Biochemist: The target is a carrier domain-containing protein from Streptomyces.

Target sequence: MDARDSGVNRAQKQPSDADRLVVVITDAWEQVLGHHDFGLDDWFFDVGGDSLQLIRVHAILSRELPSWNITISDLYTYPSINDLIPVLSKEPEDGSAEEASAHAPA

Starting minibinder sequence: SQRERDLAFLRFIRDAIRKTIRKIIDVLRNHGGGDPERLRELLSELEYAIELFIENLEKFIARAAQ

Predicted complex (target, then binder):
């Protein structure tokens, strides 16, 4: 889409990262599951997904969202879209999760 | 515990690998001539799943070494 490449228009409102992630992840689920009869709080495995299909979703998201470093472990641990989005929104340089878990004084 | 979650996750990926192998065998058995495009897709998925398994096994081993 040509109008999107107006990078100098950064003052324009843009969709939040969460809004973009919802769109891309929903599309990936729909592509893999073959239907769109699911909501943002449904578990992938409750709406017809299985382990192979989750790996297919991971392949799509790795291609579409390479800068988010989405892991198959993320998708497995957070099996609904609403559970996944906050985890991905923290990933790009968010040290708070690491401070909470990795460097407890011990 | 984190170790138990890591092991469950490795088994989850292993199960995906087993399912892909079964689908490949089914394609090879139930043709008439096998759908070469379907077979290529399944082989690509198998390679991808194996790569994920190895990566996460290496992470598991690295955590166990700490």
């Amino acid at each position: 889409m040509d109008a999107r490449d107006s990078g100098v228009n950064r003052a324009q409102k843009q969709p939040s990262d969460a809004d973009r992630l919802v769109v891309v992840i929903t599309d990936a689920w729909e592509q893999v599951l073959g239907h769109h009869d699911f909501g943002l709080d449904d578990w992938f495995f409750d709406v017809g997904g299985d382990s192979l299909q989750l790996i297919r979703v991971h392949a799509i998201l790795s291609r579409e969202l390479p800068s988010w470093n989405i892991t198959i472990s993320d998708l497995y641990t957070y099996p609904s879209i609403n559970d996944l989005i906050p985890v991905l929104s923290k990933e790009p340089e968010d040290g708070s999760a690491e401070e909470a878990s990795a460097h407890a004084p011990a | 515990s984190q170790r138990e979650r890591d092991l469950a996750f490795l088994r989850f990926i292993r199960d995906a690998i087993r399912k892909t192998i079964r689908k490949i065998i089914d394609v090879l058995r139930n043709h008439g001539g096998g759908d070469p495009e379907r077979l290529r897709e399944l082989l690509s998925e198998l390679e991808y799943a194996i790569e994920l398994f190895i990566e996460n096994l290496e992470k598991f081993i690295a955590r166990a070494a700490q």

Every structure and outcome here is a computed prediction, not a measurement.

Does K23E in the binder improve complementarity with the target?

Structural biologist: Yes, predicted binding improves greatly. Lys23, on the binder's first helix, rests against target Leu52, whereas Glu23 forms a salt bridge with target Arg56. Removing a positive charge near that arginine probably helps. Binder Lys19 also gains contact with target Asp50 and Leu52, while the second helix loses some packing against target Ile55 and Ala59. This mutant becomes the incumbent, the design on which further substitutions are made.

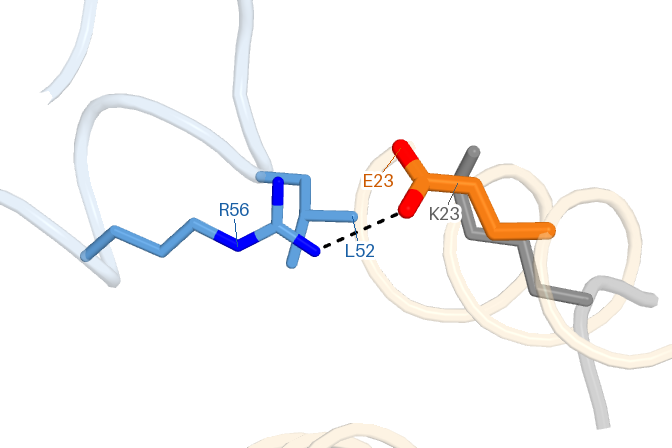
K23E beside target Leu52 and Arg56, with the old side chain gray, the new one orange and target residues blue. Dashes in these pictures mark polar contacts in a single prediction; the text counts only contacts that most of the models share.

Biochemist: Would you classify A16Q as affinity-enhancing, affinity-reducing or neutral?

Structural biologist: Strongly affinity-reducing in the prediction. Binder Ala16 sits against target Ser51, with a backbone hydrogen bond between them. The mutant has no reliable bound arrangement, so I can only infer that glutamine is too large for such a close approach.

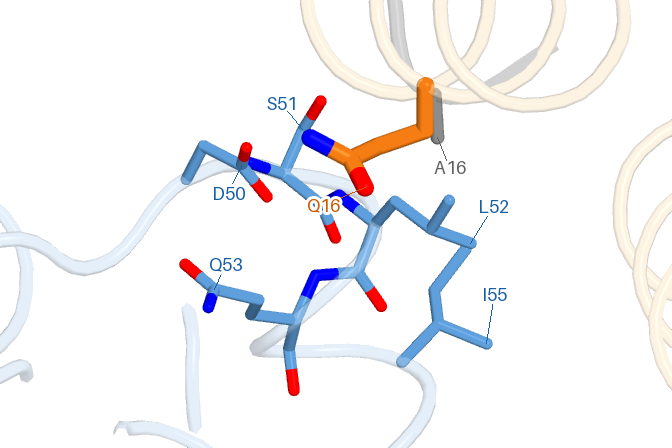
A16Q superimposed on the earlier design's pose, near target Ser51, Leu52 and Ile55.

Biochemist: Is F12R an improvement or a regression relative to the incumbent?

Structural biologist: A large predicted regression. Binder Phe12 nestles among target Phe45, Ser51, Leu54 and Tyr76. With arginine, the binder cannot be placed with confidence. Burying a charge in this mostly hydrophobic patch is likely to be costly.

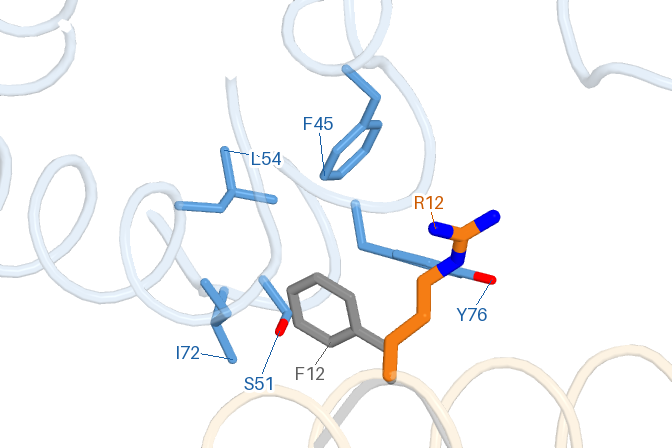
F12R overlaid on the earlier pose, among target Phe45, Leu54 and Tyr76.

Biochemist: Should F12V be considered a downgrade?

Structural biologist: Yes, a severe one as modelled, again with no dependable complex. Valine is hydrophobic, but it is short and branches next to the backbone, so it may not reach across the patch that Phe12 covers.

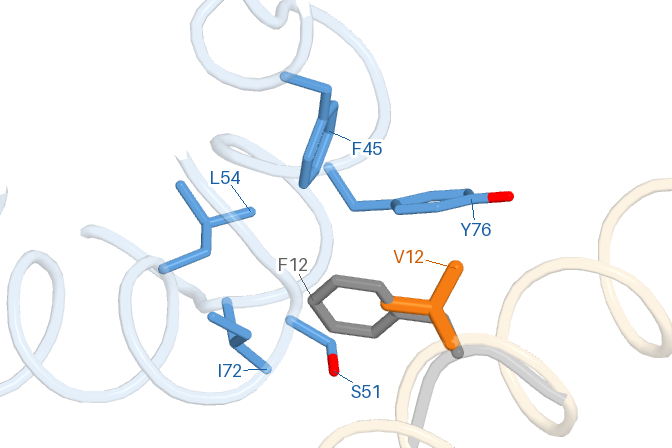
F12V overlaid on the earlier pose, among target Phe45, Leu54 and Tyr76.

Biochemist: Does E45D improve the fit at the interface?

Structural biologist: No, predicted binding worsens sharply. Glu45, on the binder's second helix, lies against target Arg56 and forms a salt bridge with it. Aspartate keeps both interactions, and the binder even gains packing against target Leu52 and Ile55. The contacts do not explain this loss.

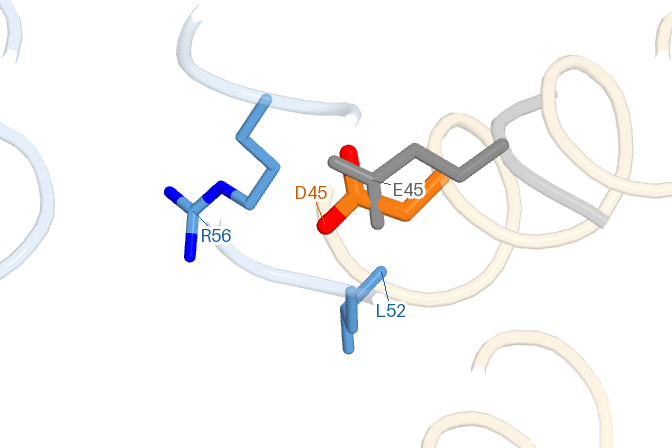
E45D with target Leu52 and Arg56.

Biochemist: Does K19W enhance affinity, reduce it or leave it alone?

Structural biologist: It greatly reduces predicted affinity. Binder Lys19 lies along target Asp50 and Leu52, and the tryptophan mutant finds no convincing placement. A flexible, positive side chain plausibly suits that acidic and hydrophobic pair better than a bulky ring system does.

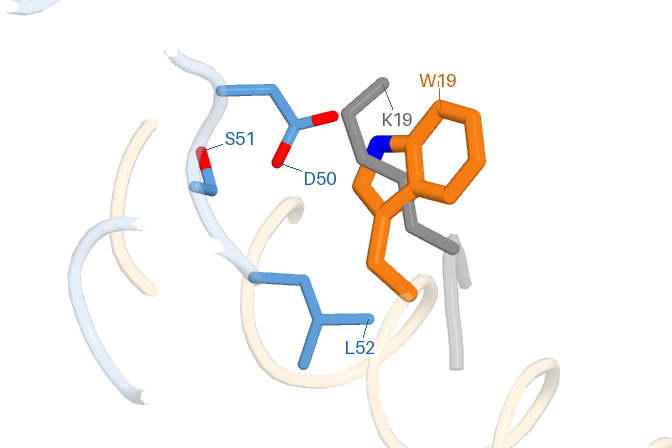
K19W with target Asp50, Ser51 and Leu52.

Biochemist: In terms of binding, is F9L an improvement or a regression?

Structural biologist: A predicted improvement. Binder Phe9 touches target Ile72, Ser73 and Tyr76, and leucine gives up the Ile72 contact. Meanwhile, binder Ala16 gains contact with target Leu52 and Ile55, and binder Tyr48 regains target Ala59. The smaller side chain may let both helices settle more snugly. Leu9 is carried forward.

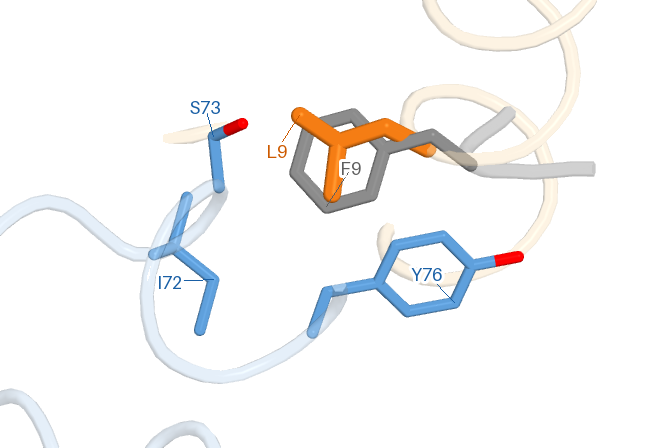
F9L with target Ile72, Ser73 and Tyr76.

Biochemist: Is N56E a downgrade from that incumbent?

Structural biologist: No, the prediction is essentially a lateral move. Binder Asn56 only grazes target Ile72. Glutamate makes fuller contact, but a charged group probably gains little from a hydrophobic partner. The binder keeps Asn56.

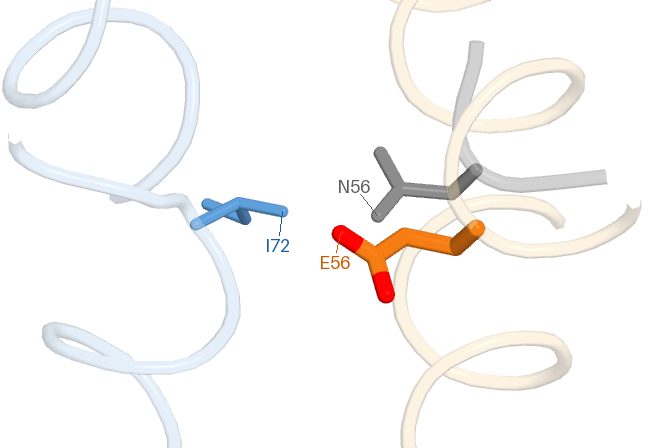
N56E beside target Ile72.

Biochemist: Does L52V in the binder improve complementarity?

Structural biologist: No, computed binding is about unchanged. The binder's Leu52, on its second helix, touches target Ile55 and Ile72, while valine retains only Ile72. The reach to Ile55 seems dispensable here, but the incumbent stays as it is.

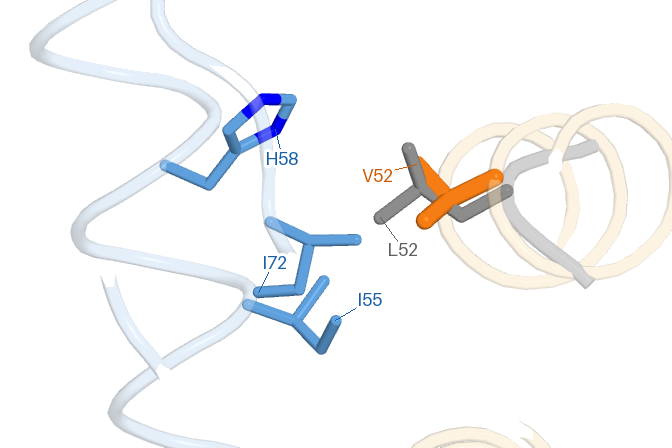
Binder L52V with target Ile55, His58 and Ile72.

Biochemist: How would you classify the effect of E45Y on affinity?

Structural biologist: It is predicted to be affinity-reducing. Tyrosine still leans against target Arg56, but loses the salt bridge that Glu45 makes. Charge alone cannot account for this position, since aspartate also fares badly. Glutamate's combination of charge and length may be what matters.

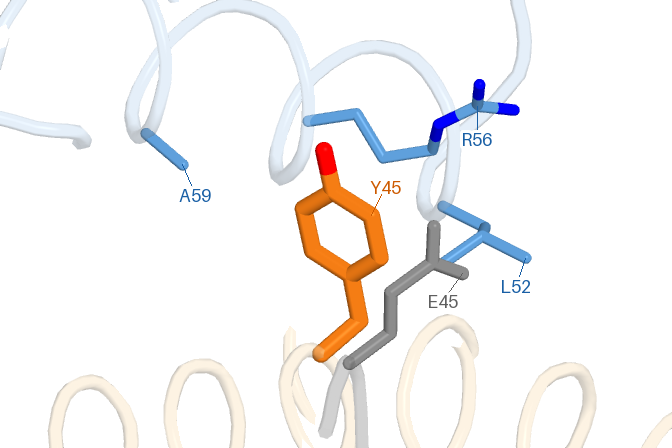
E45Y with target Leu52, Arg56 and Ala59.

Biochemist: Is F12L a step forward or back?

Structural biologist: Neither; it is predicted to perform on par, so Phe12 stays. Leucine touches the same target residues: Phe45, Ser51, Leu54 and Tyr76. Taken with the valine and arginine mutants, this suggests the patch needs a hydrophobic side chain with enough reach, which need not be aromatic.

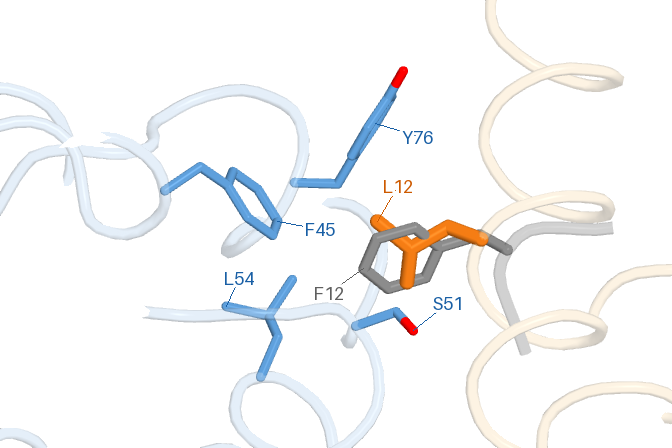
F12L among target Phe45, Ser51, Leu54 and Tyr76.

Biochemist: Should we count E23Q as a downgrade?

Structural biologist: No, modelled binding is much the same, and Glu23 stays. The salt bridge to target Arg56 becomes a hydrogen bond. Because a neutral partner serves about as well, the earlier gain from K23E may owe more to removing lysine than to adding a negative charge.

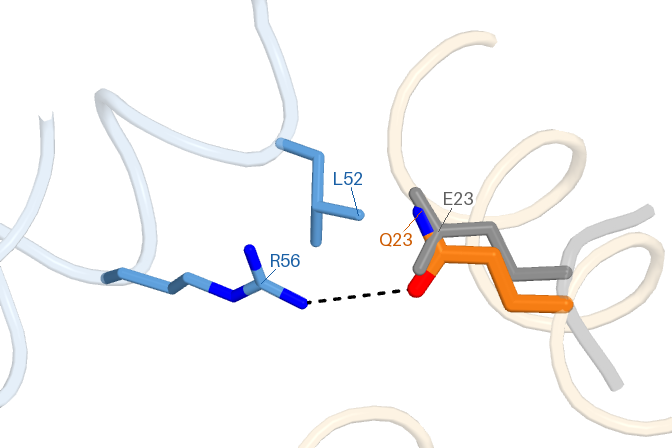
E23Q with target Leu52 and Arg56.

Biochemist: Do K19R and T20A together improve complementarity?

Structural biologist: Yes, predicted binding improves. In the incumbent, Lys19 has a salt bridge to target Asp50 and touches target Leu52. Arginine keeps both, packs against Asp50 and adds a hydrogen bond to target Ser51. Binder Ala20 rests on target Leu52, which threonine only brushes, and binder Asp15 now meets and hydrogen-bonds to Ser51. This richer polar network may explain the gain, though neither substitution can be credited alone. Both enter the incumbent.

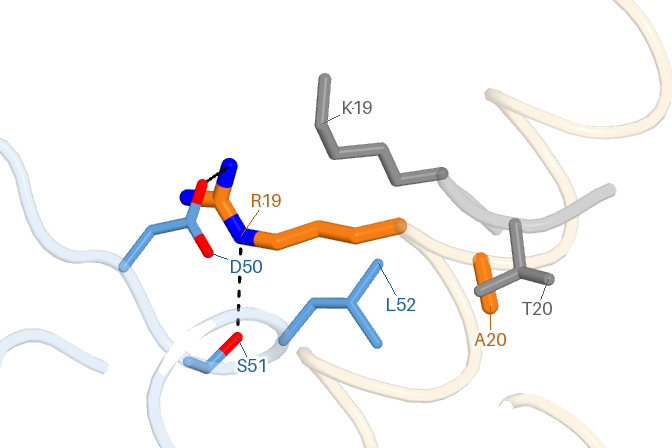
K19R and T20A with target Asp50, Ser51 and Leu52.

Biochemist: Is R11Y affinity-enhancing, affinity-reducing or neutral?

Structural biologist: Neutral, by prediction. Neither arginine nor tyrosine makes lasting contact with the target from this first-helix position, which is presumably why it matters little. The binder retains Arg11.

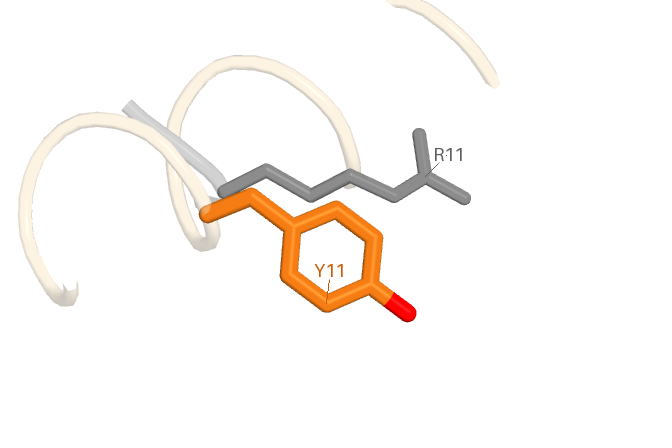
R11Y on the binder, with no target residue near enough to draw.

Biochemist: Is L9V combined with R19K an improvement or a regression?

Structural biologist: A predicted regression, so neither is kept. Like leucine, Val9 touches target Ser73 and Tyr76. Lys19 keeps the salt bridge to target Asp50 but loses the hydrogen bond to target Ser51, and binder Asp15 lets go of Ser51 too. Binder Leu52 gains contact with target His58. The thinner network around Ser51 is a plausible cause, but valine may also contribute.

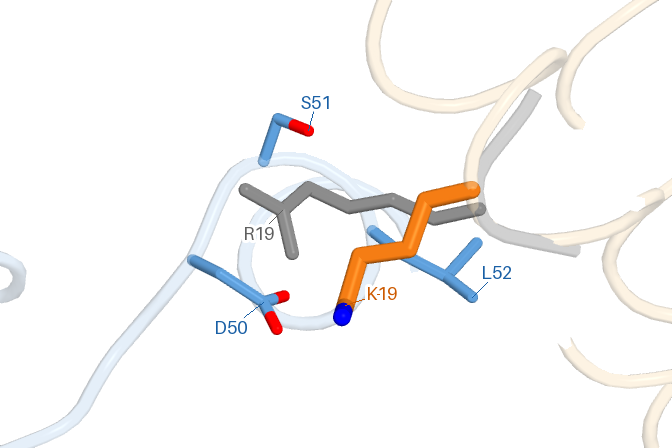
R19K with target Asp50, Ser51 and Leu52.

Biochemist: Should D15W together with A20Y be considered a downgrade?

Structural biologist: Yes, a large one in the prediction. Trp15 touches target Ser51 without aspartate's hydrogen bond. Tyr20 keeps alanine's contact with target Leu52 and adds a hydrogen bond to its backbone. However, binder Ala16 loses its backbone hydrogen bond with Ser51 and its contact with target Leu52, and binder Arg19 no longer packs against target Asp50. The added bulk may prop the helix away, though the two effects cannot be separated.

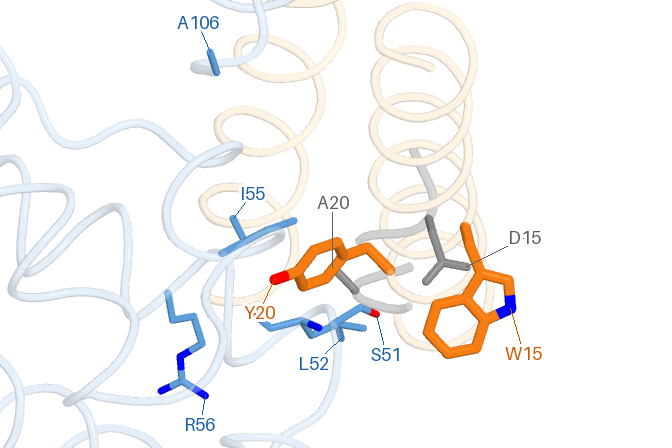
D15W and A20Y with target Ser51, Leu52, Ile55 and Arg56.

Biochemist: Which design is best overall?

Structural biologist: The one carrying F9L, K19R, T20A and K23E. It is predicted to bind far better than the start, with a confidently modelled interface.

Final sequence: SQRERDLALLRFIRDAIRRAIREIIDVLRNHGGGDPERLRELLSELEYAIELFIENLEKFIARAAQ

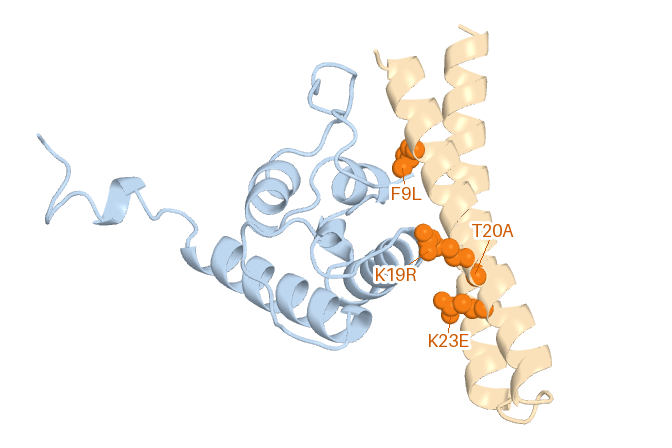
The whole final complex, with the target pale blue, the binder pale orange and side chains that differ from the start as orange spheres.

Biochemist: What does this target want from a binder?

Structural biologist: The predictions favor a first helix that lies close against the target. Binder position 12 needs a sizeable hydrophobic side chain, phenylalanine or leucine, against target Phe45, Leu54 and Tyr76, and leucine is preferred over phenylalanine at position 9. Around target Asp50, Ser51 and Leu52, the favored combination is small alanines at binder positions 16 and 20, with Asp15 and Arg19 supplying polar bonds.

Target Arg56 is best met by glutamate or glutamine at binder position 23 and glutamate at 45. On the second helix, binder Tyr48, never varied, covers target Ile55, His58 and Ala59, while either leucine or valine at binder position 52 serves against target Ile72.

The predictions disfavor arginine or valine at binder position 12, glutamine at 16, tryptophan at 19, lysine at 23, aspartate or tyrosine at 45, and large aromatics at 15 and 20 together.